# Shaping a minibinder against an LprI-like domain

The target is the lysozyme inhibitor LprI-like N-terminal domain-containing protein from Acinetobacter rudis.

Target sequence: MMKILIQSLSLGSLITVSSLLYAAPVANELSKSFHLCTENANGIIEQAACLSNESDLQENRLKRIYTGLQSKLSSEQKEQLVISQQKWMAAKESDSILETIIYDHSQPENLQMKLNEIKRVKARADQLEQYLTITQ

Starting binder sequence: SKLEEVERKIYYYFDKKAALIIAMVAVSRLDPKSPVTKAMRKTVKQEQKEAEAEEKKLLKEHARVKAEIEAS

Predicted structure:
């Protein structure tokens, strides 16, 4: 009886820790505004508008985080961040060209390519935000 | 109507962006080191950027016009 109760309390603590770990996968999703927008979108024009708004949100977010990170870094660290960002932009362009060749150029697939681009920008913003957290 | 006119312009830019994607595929078949290929790629990329900017303006106008209609 006593060992079972102690193990139950320990399991409760592990469940709580596991719930905190699941927060990280949720943090990788696009904005709540984007999901609401797509749920209510009627047709391809409104879907394109949802994507355009999310693109602005994630690009502005990346710019803010990049600028904030630069302000926290030494001169040597800033130089390496500039190089890293330039190489990331080149890789993103290369992936865009690759997808241009892979996809069939229908309007739904063109929207999918836009979504993939937005996800790349979000992932970079998340990565730089993690660095910003470490430097504080 | 105003909404129909904005939608017609949006479809124009959807078609233009699709054509520019096809143009980029054609450029990708050329010698990537050639100065001509590099110039063509730069021109297509600039046209894509301009078409994206115009489409974005129209998508915002579309949302504004729809909201005005729904409020009336």
């Amino acid at each position: 009886m006593m060992k079972i109760l102690i193990q139950s309390l320990s399991l409760g603590s592990l469940i709580t820790v596991s719930s905190l770990l699941y927060a990280a996968p949720v943090a990788n999703e696009l904005s709540k505004s984007f999901h609401l927008c797509t749920e209510n979108a009627n047709g391809i024009i409104e879907q394109a508008a949802c994507l355009s708004n999310e693109s602005d949100l994630q690009e502005n977010r990346l710019k803010r985080i990049y600028t904030g990170l630069q302000s926290k870094l030494s001169s040597e660290q800033k130089e390496q961040l500039v190089i890293s960002q330039q190489k990331w932009m080149a890789a993103k362009e290369s992936d865009s060209i690759l997808e241009t060749i892979i996809y069939d150029h229908s309007q739904p697939e063109n929207l999918q390519m836009k979504l993939n681009e937005i996800k790349r920008v979000k992932a970079r913003a998340d990565q730089l935000e993690q660095y910003l957290t470490i430097t504080q | 109507s105003k909404l129909e006119e904005v939608e017609r312009k949006i479809y124009y830019y959807f078609d233009k962006k699709a054509a520019l994607i096809i143009a980029m595929v054609a450029v990708s078949r050329l010698d990537p080191k050639s100065p001509v290929t590099k110039a063509m790629r730069k021109t297509v990329k600039q046209e894509q950027k301009e078409a994206e900017a115009e489409e974005k303006k129209l998508l915002k106008e579309h949302a504004r016009v729809k909201a005005e209609i729904e409020a009336s």

All structures and outcomes here are computed predictions, and none has been checked by experiment.

## Around the target's Ile45

The first trial makes the mutation Y11K in the template, the best design so far, which for now is the starting binder. Its Tyr11, in helix 1, packs against the target's Ile45. Is predicted binding impaired? Yes, it is, and the template stays. Lys11 still reaches Ile45, but a flexible, charged chain probably covers that hydrophobic residue less well than a ring.

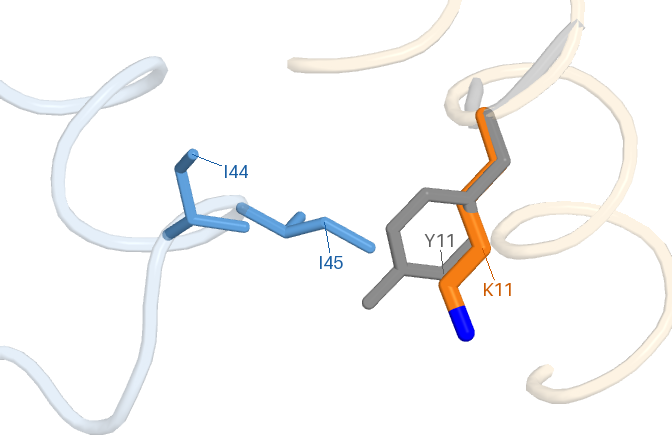
Y11K beside the target's Ile44 and Ile45, with the old side chain in gray, the new one in orange and target residues in blue. Dashes in these pictures mark polar contacts in a single prediction; the text follows the consensus of the predictions, so the two can differ.

H62V replaces a histidine in the binder's helix 2 that also rests on the target's Ile45. Is this an improvement or a regression in predicted binding? A regression, so it is dropped. Val62 only grazes Ile45, although the binder's Tyr11 picks up the target's Ile44. Valine seems too short to stand in for the ring.

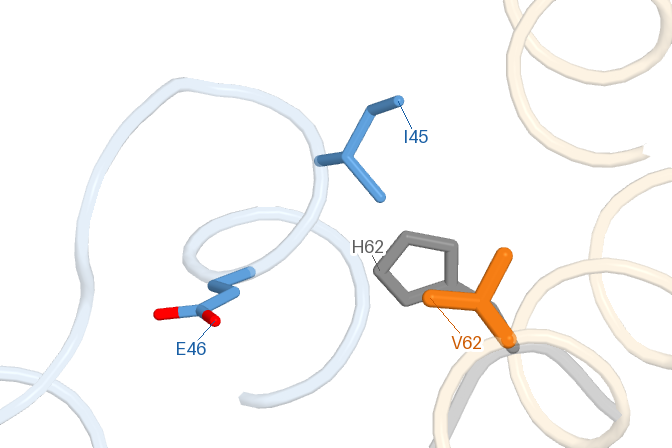
H62V with the target's Ile45 and Glu46.

The binder's Phe14, in helix 1, lies against the target's Ile44, Ile45 and Ala48 and has a backbone-mediated hydrogen bond with Gln107. Is it correct to say that F14P is predicted to outperform the template? No, it falls far short, and no reliable bound arrangement emerges. Proline removes the ring and lacks the amide hydrogen a helix needs, so it probably harms both packing and fold.

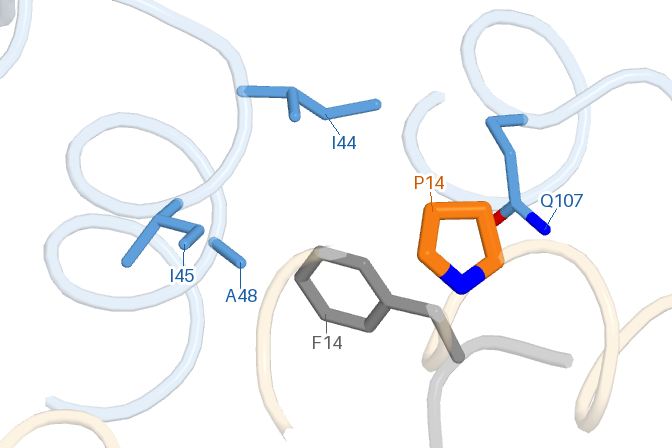
F14P laid onto the template's pose, with the target's Ile44, Ile45, Ala48 and Gln107.

I10A shortens another helix 1 residue that touches the target's Ile45. Does modelled binding suffer? Yes, severely. Ala10 still meets Ile45, and the binder's Leu59 now does too, but a methyl group likely buries much less of it than isoleucine does. The template keeps Ile10.

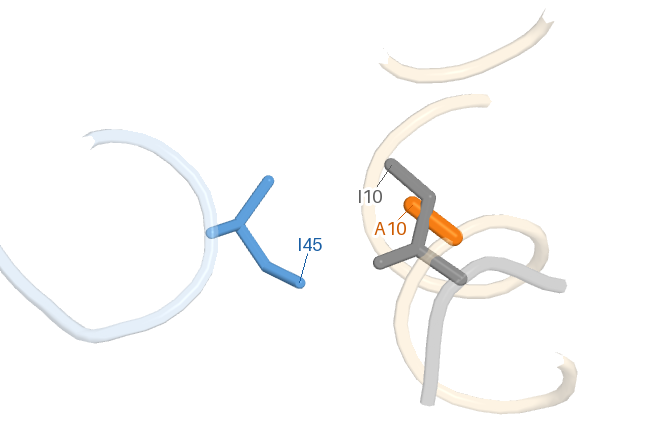
I10A next to the target's Ile45.

F14Y adds a hydroxyl to the ring that contacts the target's Ile44, Ile45 and Ala48. Is predicted binding better or worse? Much worse. Tyr14 touches Ile44, Ile45 and Gln107, but the Ala48 contact and the hydrogen bond to Gln107 disappear, and the binder's Ile21 leaves the target's Asn110. The site may have little room for an extra polar group.

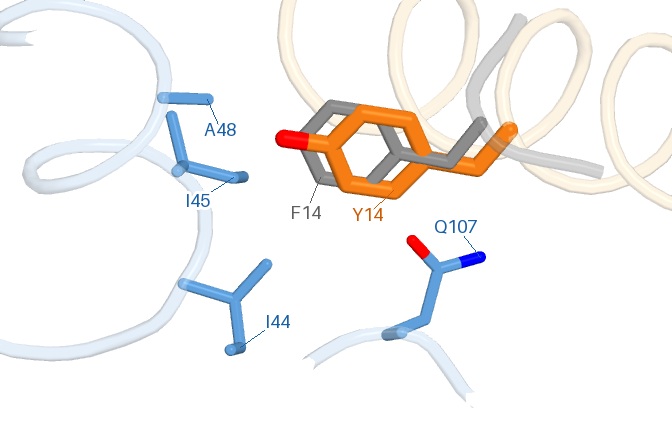
F14Y among the target's Ile44, Ile45, Ala48 and Gln107.

## Helix 2 and the patch from Ile44 to Ala48

The binder's Lys45, in helix 2, only brushes the target's Glu93. Is K45P expected to bind better than the template? No, it underperforms. Pro45 has no lasting contact with the target, while the binder's Phe14 loses Ile44 and its Ile21 loses Asn110. These distant losses suggest that proline distorts the helix and disturbs how the binder sits.

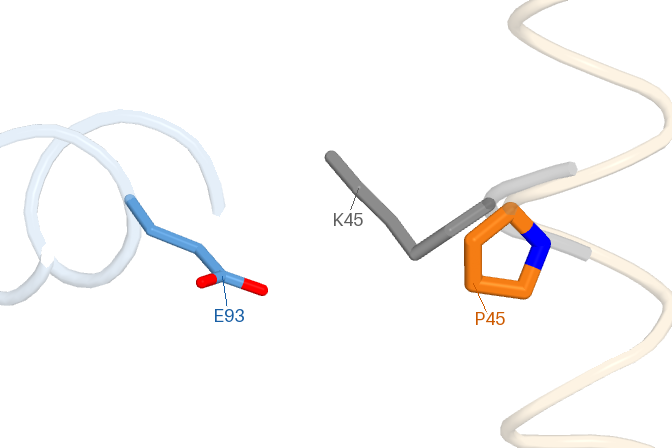
K45P and the target's Glu93.

F14W puts a larger ring where the template's Phe14 meets the target's Ile44, Ile45 and Ala48. Is binding predicted to weaken? Yes, greatly. Trp14 touches all three and Gln107, though without the hydrogen bond. Elsewhere, the binder's Ile21 and Val25 come away from Asn110 and Thr100, and its Glu52 loses a salt bridge to the target's Lys114. The extra bulk may prop the interface apart.

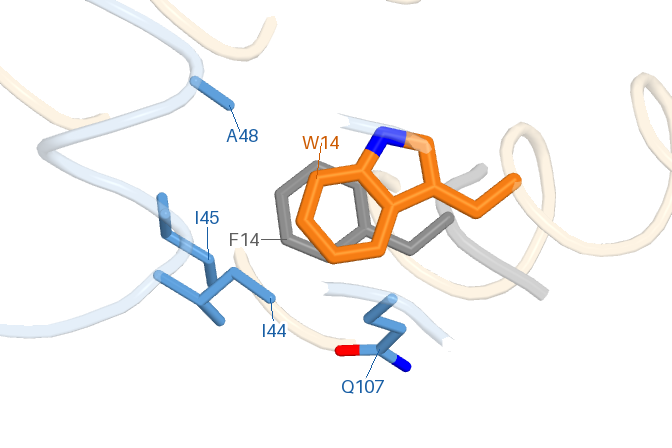
F14W with the target's Ile44, Ile45, Ala48 and Gln107.

H62L offers the target's Ile45 a leucine in place of the histidine lying against it. Is that a gain or a loss in computed binding? A large loss. Like valine, Leu62 makes only glancing contact with Ile45. Hydrophobicity alone seems insufficient here, and the flat shape of histidine may matter more.

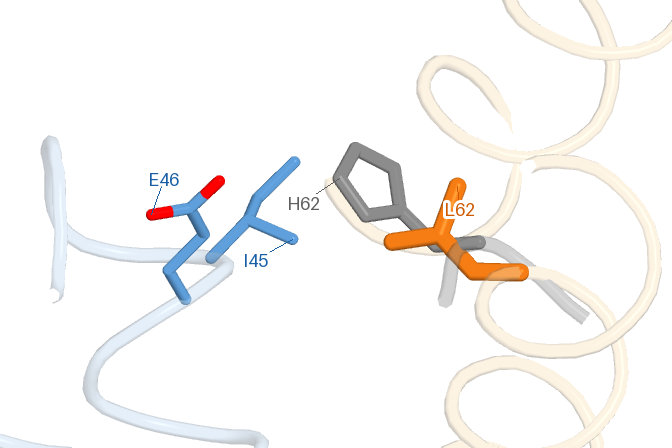
H62L near the target's Ile45 and Glu46.

F14A strips away the ring that covers the target's Ile44, Ile45 and Ala48. Is this variant predicted to beat the template? No, it does far worse. Ala14 merely skims Gln107, the binder shifts position, and its Ile21 loses the target's His105 and Asn110. With smaller and larger replacements both faring badly, phenylalanine appears to fit closely and help seat the binder.

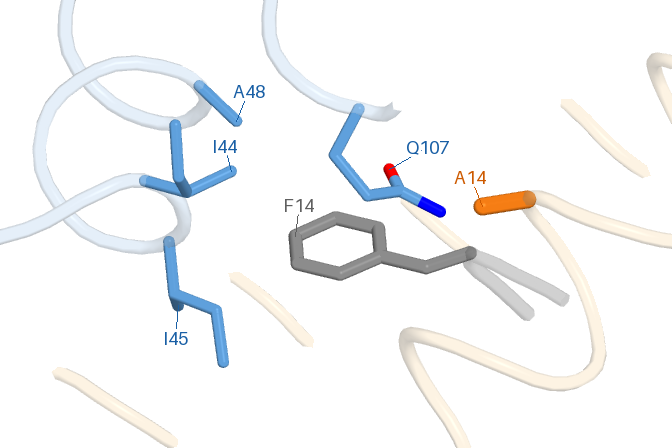
F14A facing the target's Ile44, Ile45, Ala48 and Gln107.

H62A cuts the histidine on the target's Ile45 back to a methyl group. Does this impair predicted binding? Yes. Ala62 keeps no consistent hold on the target. All three replacements at this position weaken the Ile45 contact, which plausibly explains their losses, though the contacts do not show why leucine costs the most.

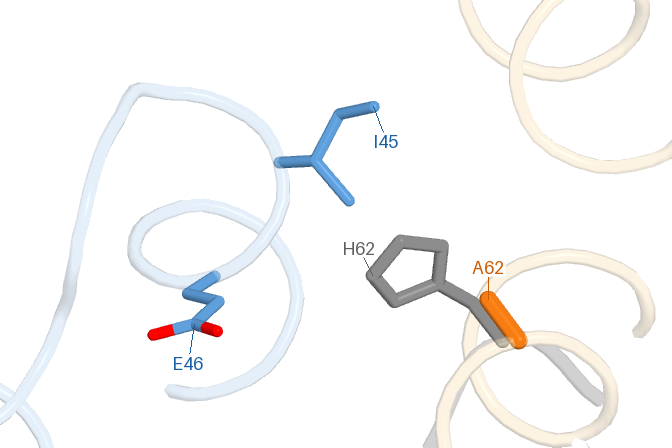
H62A alongside the target's Ile45 and Glu46.

I10F swaps the isoleucine touching the target's Ile45 for an aromatic residue. Is modelled binding improved or set back? Neither; it is on par, and the template stays. Phe10 covers Ile45 and Ala48, and the binder's Tyr11 gains Ile44 and Gln107. Meanwhile Phe14 gives up Ile45 and Ala48 and trades its Gln107 hydrogen bond for packing. The new ring seems to take over its neighbour's work with no net gain.

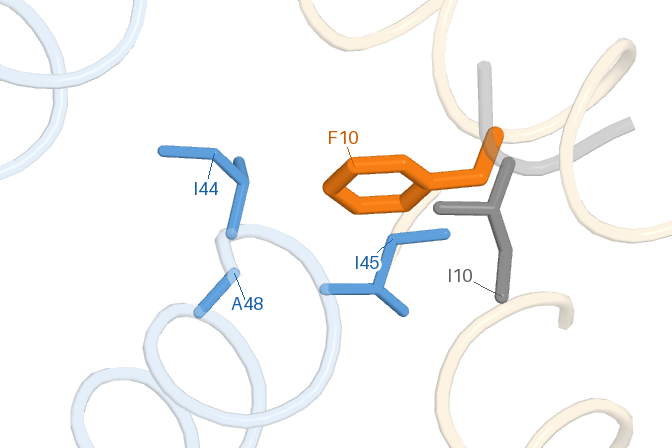
I10F with the target's Ile44, Ile45 and Ala48.

## The two ends of helix 1

Near the start of helix 1, the binder's Glu7 leans on the target's Ile45. Is it correct that E7W leads the template in predicted binding? No, it trails far behind, and the complex cannot be modelled with confidence. Without dependable contacts the cause is uncertain, but a bulky, rigid ring may crowd the residues already gathered around Ile45.

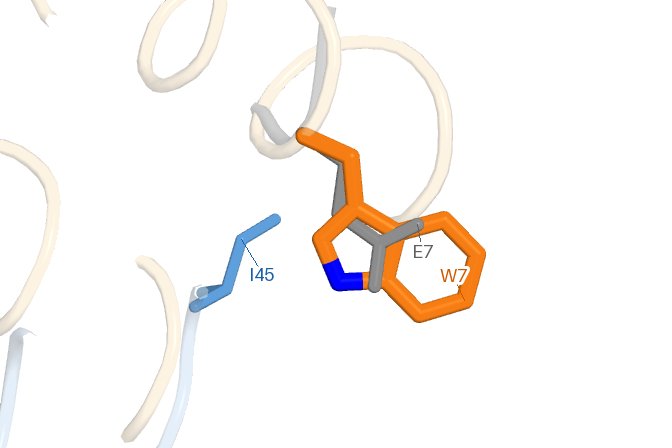
E7W laid onto the template's pose, beside the target's Ile45.

Toward the other end of the helix, the binder's Ser28 lightly touches the target's Ile101. Is binding expected to suffer with S28P? Yes, it declines. Pro28 makes no persistent contact, and the binder's Phe14 and Ile21 lose Ile44 and Asn110, just as with K45P. Disruption of the helix is again a plausible cause.

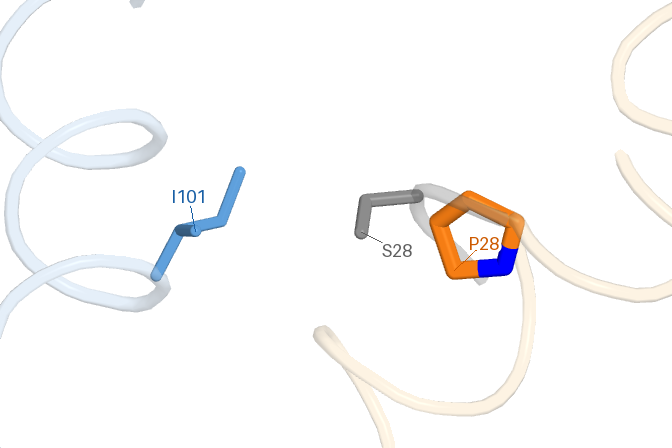
S28P and the target's Ile101.

E7R reverses the charge of the glutamate resting on the target's Ile45. Is this a step forward or back in predicted binding? Neither; the two are about level, and Glu7 is retained. Arg7 also packs against Ile45. The contact probably relies on the flexible carbon stretch that glutamate and arginine share and tryptophan lacks, with charge mattering little.

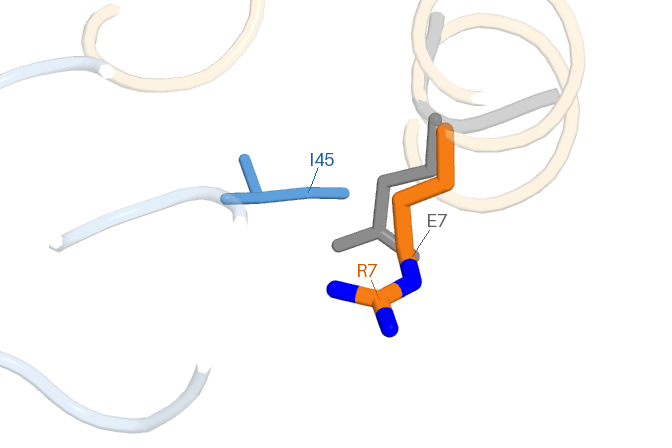
E7R next to the target's Ile45.

## The target's surface from Glu93 to Ile101

The binder's Met24, in helix 1, makes only marginal contact with the target's Thr100. Is M24L predicted to outperform the template? Yes, it is, and this variant becomes the template. Leu24 packs against the target's Ile97, the binder's Val25 gains Ile101, and its Arg41 forms a salt bridge with Glu93. In exchange, Ile21 leaves His105 and Asn110, and Phe14 packs against Gln107 instead of hydrogen bonding to it. The branched, less flexible leucine seems to settle this end of the binder onto a second hydrophobic patch.

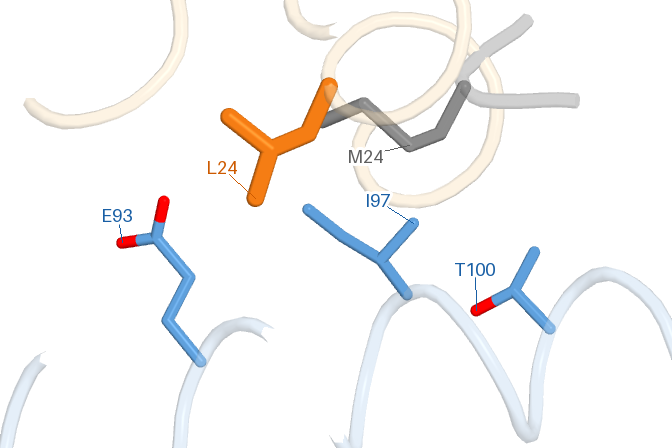
M24L with the target's Glu93, Ile97 and Thr100.

In the template carrying Leu24, R41H replaces the helix 2 arginine that forms the salt bridge with the target's Glu93. Is predicted binding impaired? Not at all; it is enhanced, and the mutation is kept. His41 both hydrogen bonds to Glu93 and packs against it, while the binder's Phe14 loses its contact with Gln107. A compact polar ring may fit here more snugly than a long, mobile arginine.

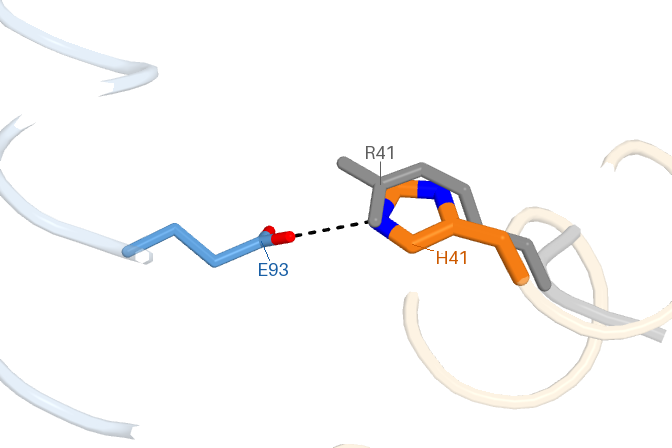
R41H beside the target's Glu93.

## What the target asks of a binder

The best design overall is M24L+R41H. It is predicted to bind far better than the starting binder, and its interface is modelled with confidence.

Final binder sequence: SKLEEVERKIYYYFDKKAALIIALVAVSRLDPKSPVTKAMHKTVKQEQKEAEAEEKKLLKEHARVKAEIEAS

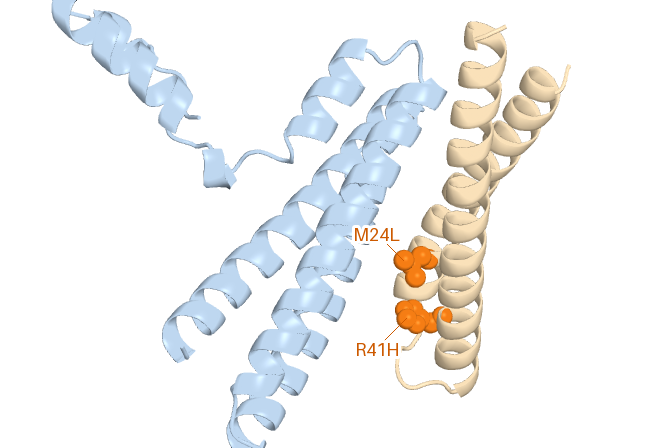
The whole final complex, with the target in pale blue, the binder in pale orange and the side chains that differ from the start as orange spheres.

The predictions favor a binder that closely surrounds the target's Ile45, as Glu7, Ile10, Tyr11, Phe14 and His62 do. Phenylalanine at position 14, which also covers Ala48, and histidine at 62 are preferred to every alternative tried. Position 10 needs a sizeable hydrophobic residue, with isoleucine and phenylalanine about equal. Position 11 favors tyrosine over lysine, and position 7 accepts a flexible chain of either charge.

They also favor covering the target's Ile97, Thr100 and Ile101. Leucine suits binder position 24, supported by Ile21, Val25 and Ser28. At the neighbouring target residue Glu93, histidine is preferred to arginine at binder position 41, and the binder's Lys45 supplies a salt bridge in the final model.

Helix 2 also pairs the binder's Glu52, Lys56 and Lys66 with the target's Lys114, Asp56 and Glu46, and lays Leu59 on Ala48 and Ala49. No trial mutates these binder residues, so their individual worth is unknown.

The predictions argue against proline in the binder's helices, tryptophan at 7 or 14, tyrosine at 14, alanine at 10 or 14, and aliphatic replacements for His62. Around Ile45, a well-matched shape appears to count for more than added bulk or hydrophobicity.